# Substitutions in a minibinder against a HyaD/HybD endopeptidase

The target was a HyaD/HybD family hydrogenase maturation endopeptidase from a Gammaproteobacteria bacterium.

Target sequence: MGKESQSRTLILGIGNVLLSDEGAGIHALNHFGSMYEVPDTFVLLDGGTLSFTLAADIESATHLLVFDAASLRSPPGTVQCFEGAEMDGFLAKGGRSVHEVGLIDLLDIARLVGRLPEHRALIGIQPETLTWGEQVSKALEPAIPKAAAMASSLLQQWHGDTSILHAKNSGIAAL

Starting binder sequence: MDSEEVRRKLIRLLSKINDKEEKEALVRHVFRKLAERYGEDEEVLEELEEVKEMLEEYIERVHER

This is the structural model for those sequences.
Amino acid sequence: MGKESQSRTLILGIGNVLLSDEGAGIHALNHFGSMYEVPDTFVLLDGGTLSFTLAADIESATHLLVFDAASLRSPPGTVQCFEGAEMDGFLAKGGRSVHEVGLIDLLDIARLVGRLPEHRALIGIQPETLTWGEQVSKALEPAIPKAAAMASSLLQQWHGDTSILHAKNSGIAAL
Amino acid sequence: MDSEEVRRKLIRLLSKINDKEEKEALVRHVFRKLAERYGEDEEVLEELEEVKEMLEEYIERVHER
């Protein structure tokens, strides 16, 4: 009975950082990584615009947290979390290109082989613009740290441990 | 195990991949994992082999042109 089989947490950012708000998921992942030190059982991964090579990474995770720009039918910069079956339902409604790998396709592979992460969530960020640009729009600037904070709260809840993440700027709190 | 569901889902996924070798890699990955999942049931393993062969033929047919 190995410790390794108890918890493997994948924190995945998805998007294209060259297309402004389409990069929001990767920007949120990078912001999260800048704010927190994570246990060795956590992996932060820039998934880019996805490929089937990520299937093995997802299948190995007990906990999957995904940052992505998503159509929430909400004002730009809205951040919303979908857990478990709510994530599955949201992705099923999201309209997929028949010519590109989507997150739902990777989850379908994991489900098919019996390795769907039991704890899974999407933190979606409503985009405003998808033009050329390496920065998110002004409307999305506050969404980035909000998504990272939402992820921190969810990870503490999933692991039953409010101390699982150590803030890298904790010296401020010591005041 | 529902072998028709496996076949239908994989054909849909394979249609999103342009590269023949990437298609073959996906099929190898999925069927290795399915064999690991069901590997003590000879009837299921036989069904898996039949579906794998059908998908391999599908890949060859799509890439003949």

Nothing was measured at the bench; all structures and effects on binding were computed predictions.

## Trial 1: Lys16Glu and Lys33Ile

Binder Lys16, in helix 1, formed a salt bridge with target Asp105 and lay against Val98 and Glu100, while binder Lys33, in helix 2, touched target Val113. With both substituted, predicted affinity fell sharply, and the starting design remained the baseline. The binder could not be placed reliably, possibly because glutamate put negative charge beside two acidic target residues.

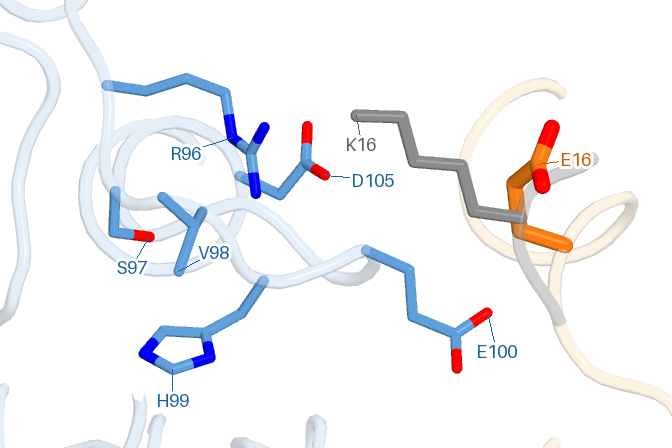
Lys16Glu near target Val98, Glu100 and Asp105, with the old side chain gray, the new one orange and target residues blue. The close-ups each come from a single predicted structure, whose polar contacts are dashed; only those that persist from model to model count as bonds in the text.

## Trial 2: Arg12Phe

Arg12, in binder helix 1, formed a salt bridge with target Asp108. Phenylalanine was predicted to be neutral and was not kept. Its ring rested on target Arg96, a contact that may have offset the lost charge pair.

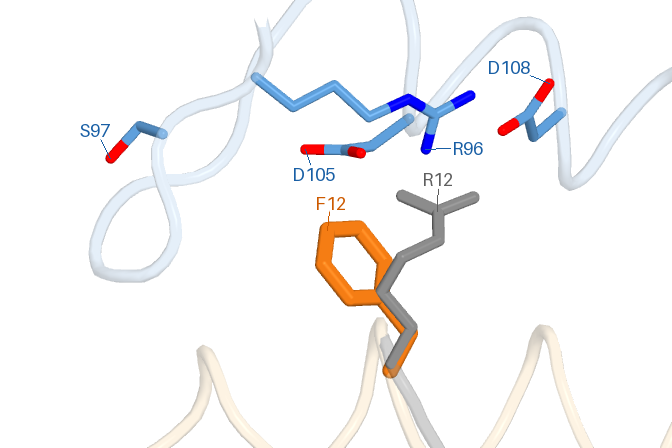
Arg12Phe with target Arg96 and Asp108.

## Trial 3: Lys16Gly

This substitution removed the binder side chain that reached target Val98, Glu100 and Asp105. The variant was predicted to bind much more weakly. Glycine only grazed Glu100, so lost packing and charge pairing were likely causes, perhaps compounded by a less stable helix.

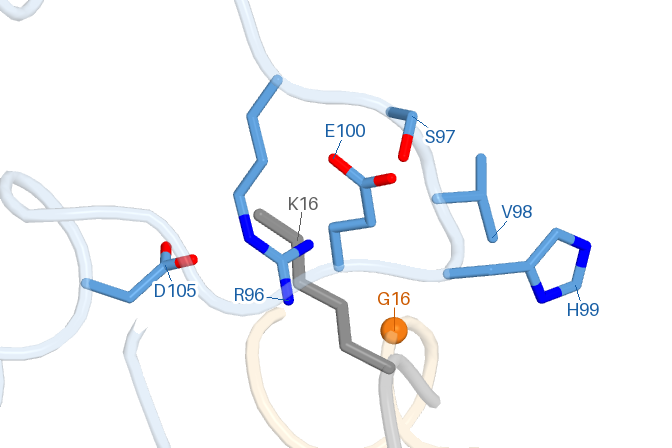
Lys16Gly with target Val98, Glu100 and Asp105.

## Trial 4: Arg12Pro and Leu26Phe

Binder Arg12 paired with target Asp108, and Leu26, in binder helix 2, sat against target Phe52 and Ile109. Predicted affinity was essentially unchanged, and the baseline stood. Phe26 kept both hydrophobic partners, whereas Pro12 made no lasting contact. Binder Leu34 now met target Leu112, possibly compensating as binder Lys16 lost its packing against target Asp105.

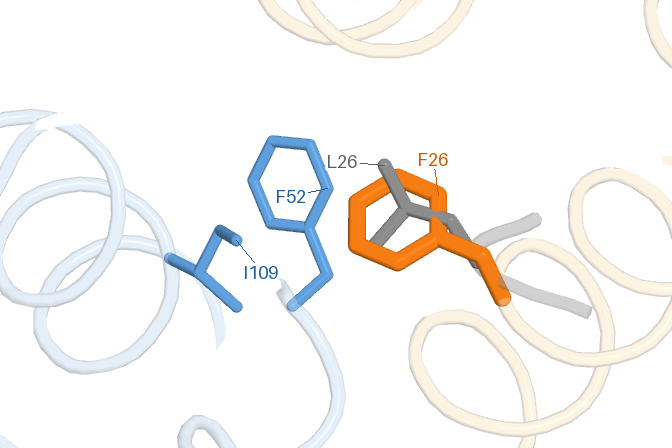
Leu26Phe with target Phe52 and Ile109.

## Trial 5: Val30Trp

Val30, in binder helix 2, lightly brushed target Ile109, Leu112 and Val113. Tryptophan was predicted to be strongly deleterious. No dependable binding arrangement emerged, suggesting that the space beside this hydrophobic patch was too small for an indole ring.

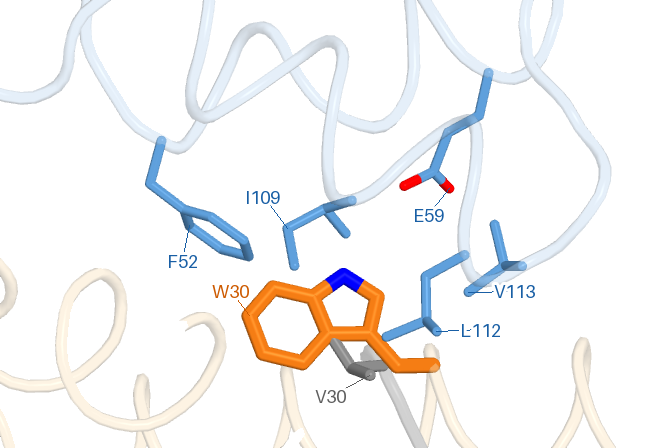
Val30Trp with target Ile109, Leu112 and Val113.

## Trial 6: Glu22Trp

Glu22, in binder helix 2, made only glancing contact with target Phe52. The modelled interface deteriorated greatly on substitution. Trp22 nevertheless lay against target Phe52 and Thr53, and binder Val30 settled onto target Val113. These added contacts did not explain the loss.

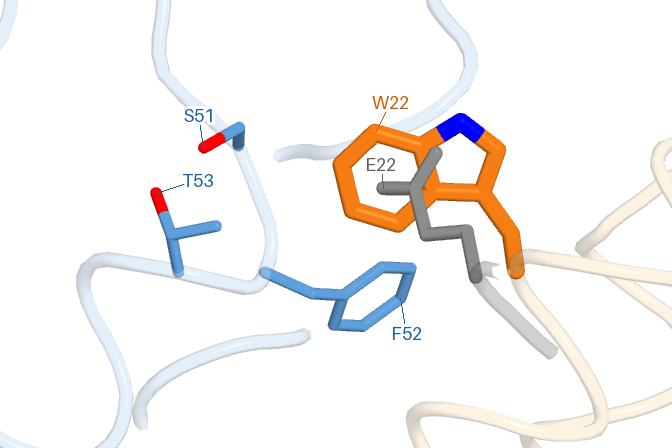
Glu22Trp with target Phe52 and Thr53.

## Trial 7: Lys33Ile

Binder Lys33, which touched target Val113, was now substituted alone. Predicted affinity fell. Ile33 kept Val113 and reached target Arg115, which also formed a salt bridge with binder Glu36. However, binder Arg37 lost its hydrogen bond to the backbone of target Leu112, which may have outweighed the gains. The steeper fall in trial 1 suggested that Lys16Glu had done additional harm there.

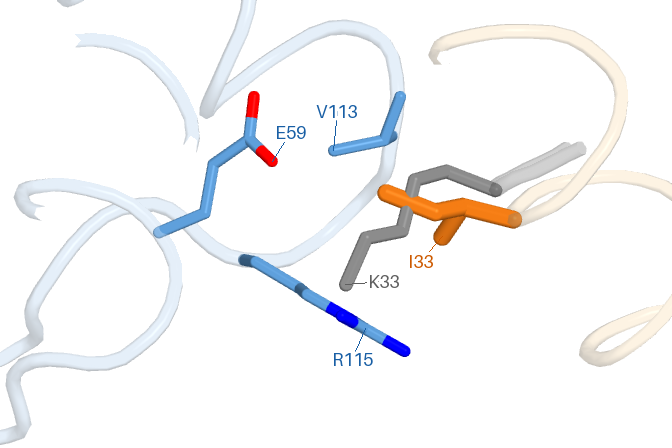
Lys33Ile with target Val113 and Arg115.

## Trial 8: Leu26Tyr and Lys33Trp

Aromatic residues replaced binder Leu26, which contacted target Phe52 and Ile109, and binder Lys33, which contacted target Val113. This design was predicted to bind far worse. Its position on the target was uncertain. Crowding along helix 2 was plausible, but neither substitution could be singled out.

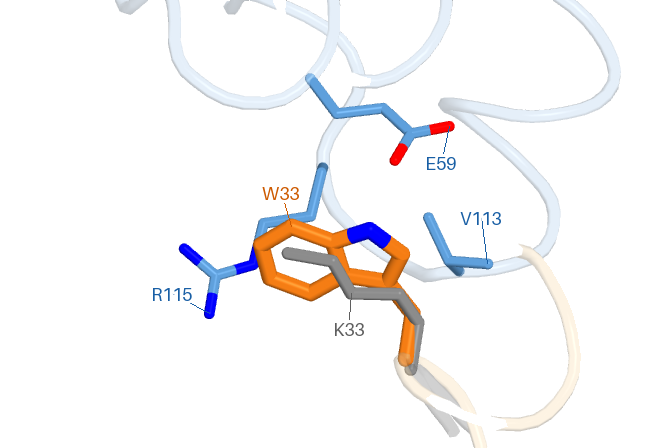
Lys33Trp with target Glu59, Val113 and Arg115.

## Trial 9: Ile17Trp

Ile17, in the loop after binder helix 1, leaned on target Phe52. With tryptophan there, the binder was predicted to bind more weakly. The ring touched target Phe52 and Val101, but the hydrogen bond from binder Arg37 to target Leu112 again disappeared. Extra bulk in the loop may have disturbed the fit elsewhere.

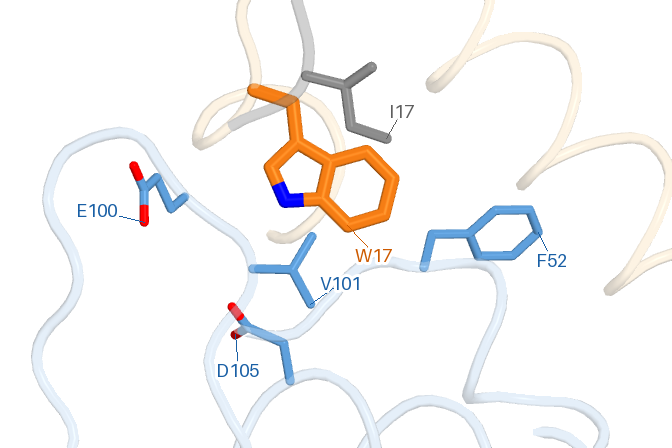
Ile17Trp with target Phe52 and Val101.

## Trial 10: Arg37Val

Arg37, in binder helix 2, hydrogen-bonded to the backbone of target Leu112 and lay across Val113 and Gly114. Predicted affinity fell steeply with valine. The new side chain scarcely reached Val113; being short and unable to donate a hydrogen bond, it probably filled neither of arginine's roles.

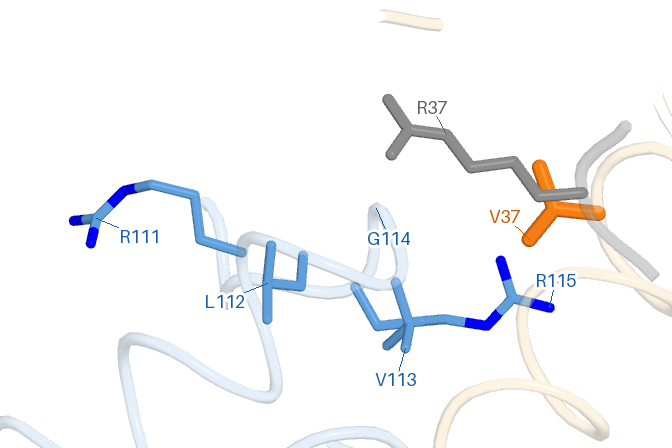
Arg37Val with target Leu112, Val113 and Gly114.

## Trial 11: Ile17Glu and Leu26Arg

Binder Ile17 and Leu26 both touched target Phe52, and the leucine also met target Ile109. Together the substitutions were predicted to be severely deleterious. No reliable complex was obtained, plausibly because burying charged groups against a nonpolar patch is costly.

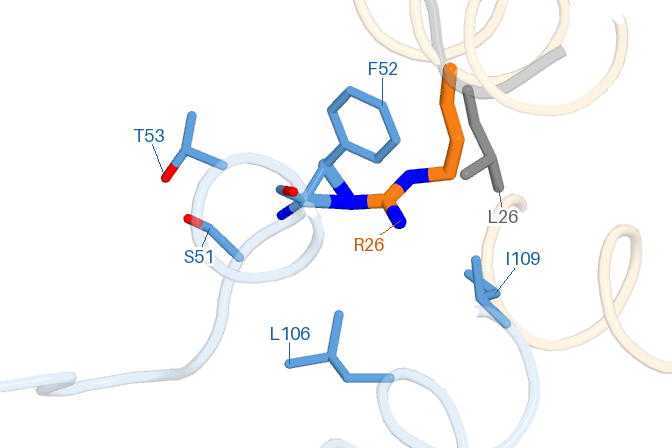
Leu26Arg with target Phe52 and Ile109.

## Trial 12: Arg12Ile and Leu13Arg

In binder helix 1, Arg12 paired with target Asp108, while its neighbour Leu13 nestled against target Phe52, Asp105 and Ile109. The modelled interface deteriorated markedly. Ile12 had no stable partner, although Arg13 formed salt bridges with both aspartates and still touched Phe52 and Ile109. Those bridges may not have repaid the cost of placing a charge beside hydrophobic residues, but the substitutions were not tested separately.

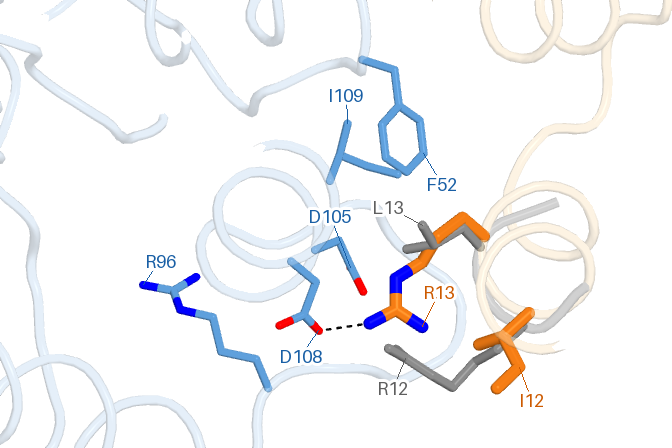
Leu13Arg and Arg12Ile with target Phe52, Asp105, Asp108 and Ile109.

## Trial 13: Lys16Val and Leu26Ile

Beta-branched residues replaced binder Lys16, the partner of target Asp105, and binder Leu26, which spanned target Phe52 and Ile109. The variant was predicted to bind worse. Val16 only skimmed target Glu100, and Ile26 kept just Phe52. Binder Ile17 and His29 also lost their packing against target Phe52 and Ala56, respectively, suggesting a looser fit on top of the missing salt bridge.

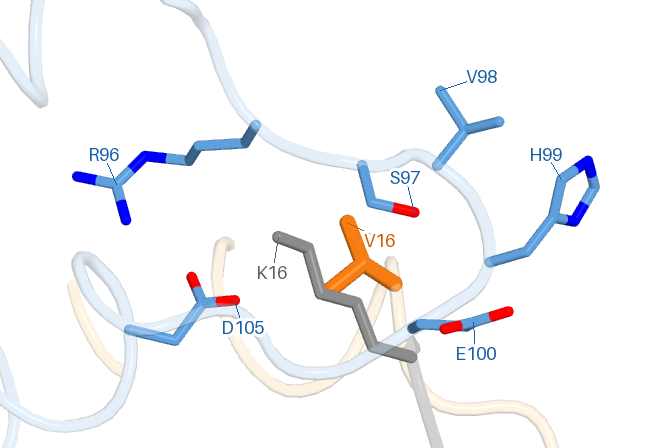
Lys16Val with target Val98, Glu100 and Asp105.

## Trial 14: Lys16Met

Binder Lys16, which contacted target Val98, Glu100 and Asp105, was exchanged for an uncharged residue of similar length. Predicted affinity fell, though less than with glycine. Methionine touched only Asp105 and could not form a salt bridge, so length apparently replaced only part of what lysine supplied.

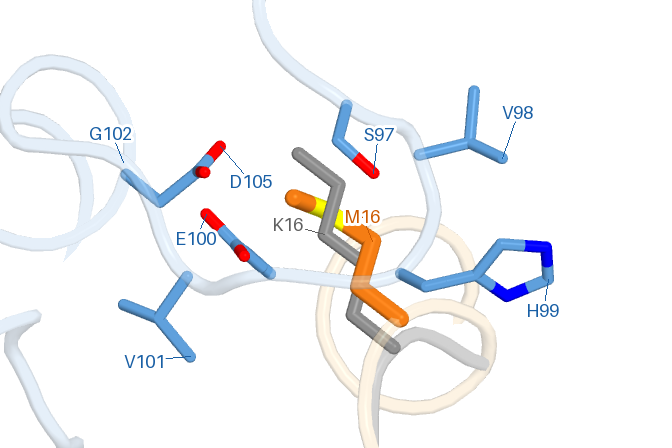
Lys16Met with target Val98, Glu100 and Asp105.

## Trial 15: Leu26Ile and Arg37Gln

Binder Leu26 covered target Phe52 and Ile109, and binder Arg37 engaged target Leu112 through Gly114. The combination was predicted to be deleterious. Ile26 lost Ile109, while Gln37 lacked the backbone hydrogen bond and barely reached Val113 and Gly114. Binder His29 traded target Ala56 for Phe52, which binder Ile17 released. Similar losses in trial 13 hinted that branching at position 26 altered the fit.

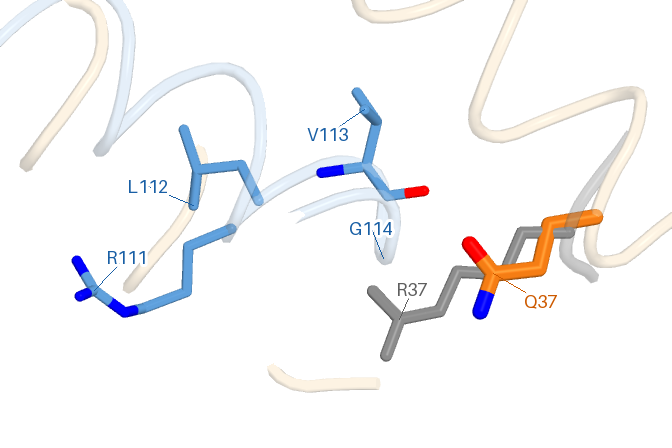
Arg37Gln with target Leu112, Val113 and Gly114.

## Trial 16: Leu26Val and Leu34Pro

Binder Leu26 rested on target Phe52 and Ile109; Leu34, further along binder helix 2, brushed target Leu112 and Val113. This pair was predicted to bind much more weakly. Val26 retained only Phe52, Pro34 made no persistent contact, and the binder shifted, losing packing at its Ile17, His29 and Lys33, though His29 picked up Phe52. Proline may have distorted the helix, but its effect was not isolated.

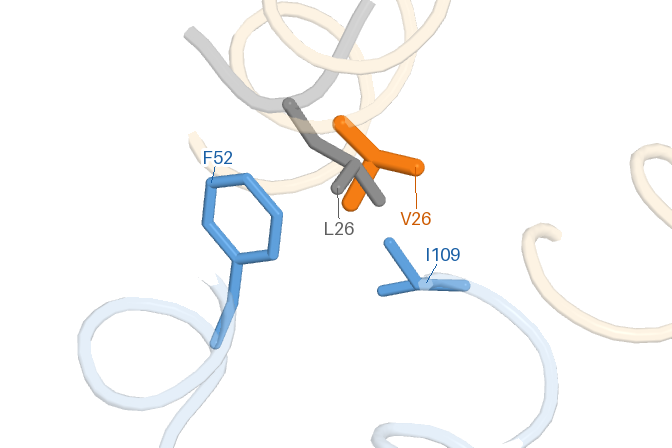
Leu26Val with target Phe52 and Ile109.

## Trial 17: Arg12Phe and Arg65Gln

Binder Arg12 paired with target Asp108, whereas the binder's C-terminal Arg65 had no regular target contact. Predicted affinity rose, and both substitutions entered the baseline. Phe12 lay against target Arg96, and binder Lys9 took over the salt bridge to Asp108, which may have helped. Since Arg12Phe alone had been neutral, Arg65Gln appeared to matter, but Gln65 made no lasting contact that would explain why.

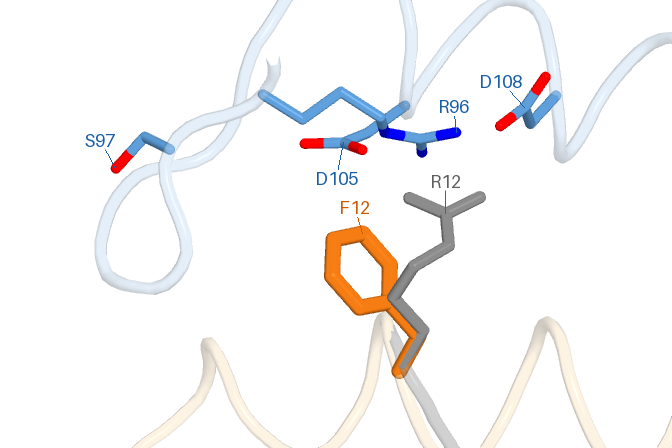
Arg12Phe with target Arg96 and Asp108.

## Trial 18: His29Tyr

His29, in binder helix 2, sat against target Ala56 and Glu59 and hydrogen-bonded to the latter. Relative to the new baseline, the modelled interface deteriorated. Tyrosine kept the hydrogen bond but packed against target Ala55 and Ala56, and no longer Glu59. The longer side chain may have fitted less comfortably, and histidine was retained.

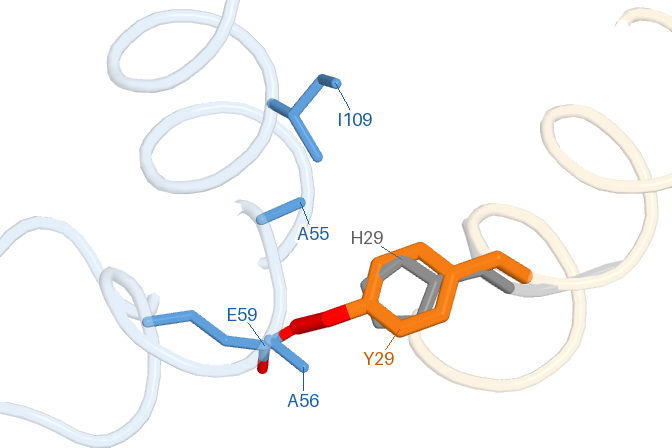
His29Tyr with target Ala55, Ala56 and Glu59.

## Trial 19: Leu13Phe

Binder Leu13 contacted target Phe52, Asp105 and Ile109. With phenylalanine, the design was predicted to bind more tightly and became the baseline. The ring kept the same partners, perhaps filling the space beside Phe52 more completely. Binder Lys16 stopped packing against Asp105 but preserved their salt bridge.

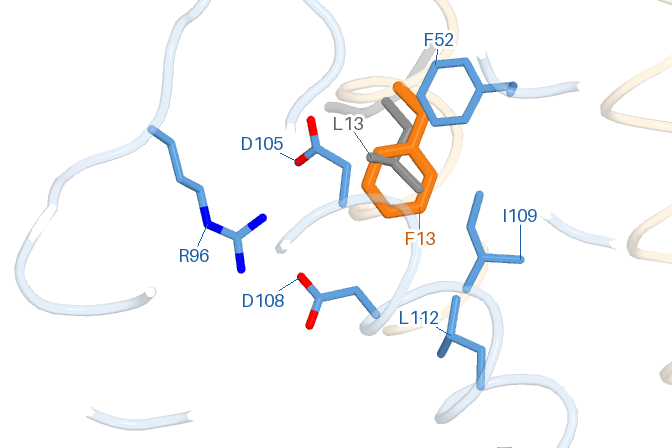
Leu13Phe with target Phe52, Asp105 and Ile109.

## Final design: Arg12Phe, Leu13Phe and Arg65Gln

The best design carried these three substitutions. It was predicted to bind better than the starting design, and its interface was modelled with confidence.

Final binder sequence: MDSEEVRRKLIFFLSKINDKEEKEALVRHVFRKLAERYGEDEEVLEELEEVKEMLEEYIERVHEQ

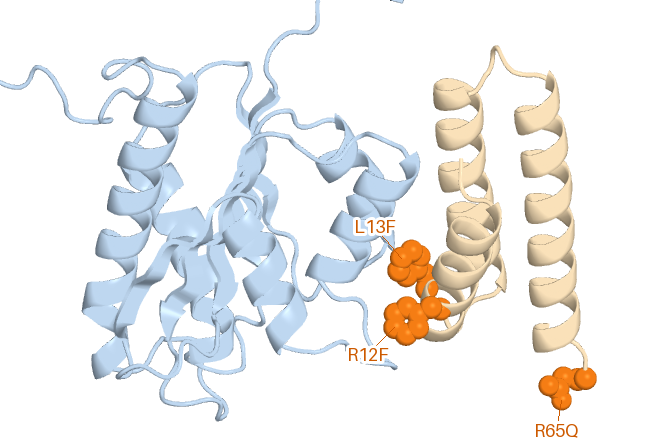
The final complex, with the target pale blue, the binder pale orange and side chains that differ from the start shown as orange spheres.

## What the predictions favored

The predictions favored hydrophobic cover for the target's Phe52 and Ile109 patch, supplied by binder Phe13, Ile17 and Leu26. Phenylalanine was also tolerated at 26 in a paired substitution. At binder position 12, phenylalanine against target Arg96 was beneficial when accompanied by Gln65.

Around that patch, the preferred binder residues made specific polar contacts. Lys16 paired with target Asp105 and, in the final model, hydrogen-bonded to the backbone of target Ser97 and Glu100. Binder His29 bonded to target Glu59, and binder Arg37 to the backbone of target Leu112, while binder Lys33 and Leu34 rested on target Val113.

The predictions argued against replacing Lys16 or Arg37, and against tryptophan at binder positions 17, 22 or 30, tyrosine at 29 and isoleucine at 33. Charges facing the hydrophobic patch, beta-branching at 26 and proline at 34 also fared poorly, though only pairs of substitutions tested them. Extra contacts alone were an unreliable guide to predicted affinity, particularly when an existing hydrogen bond was lost.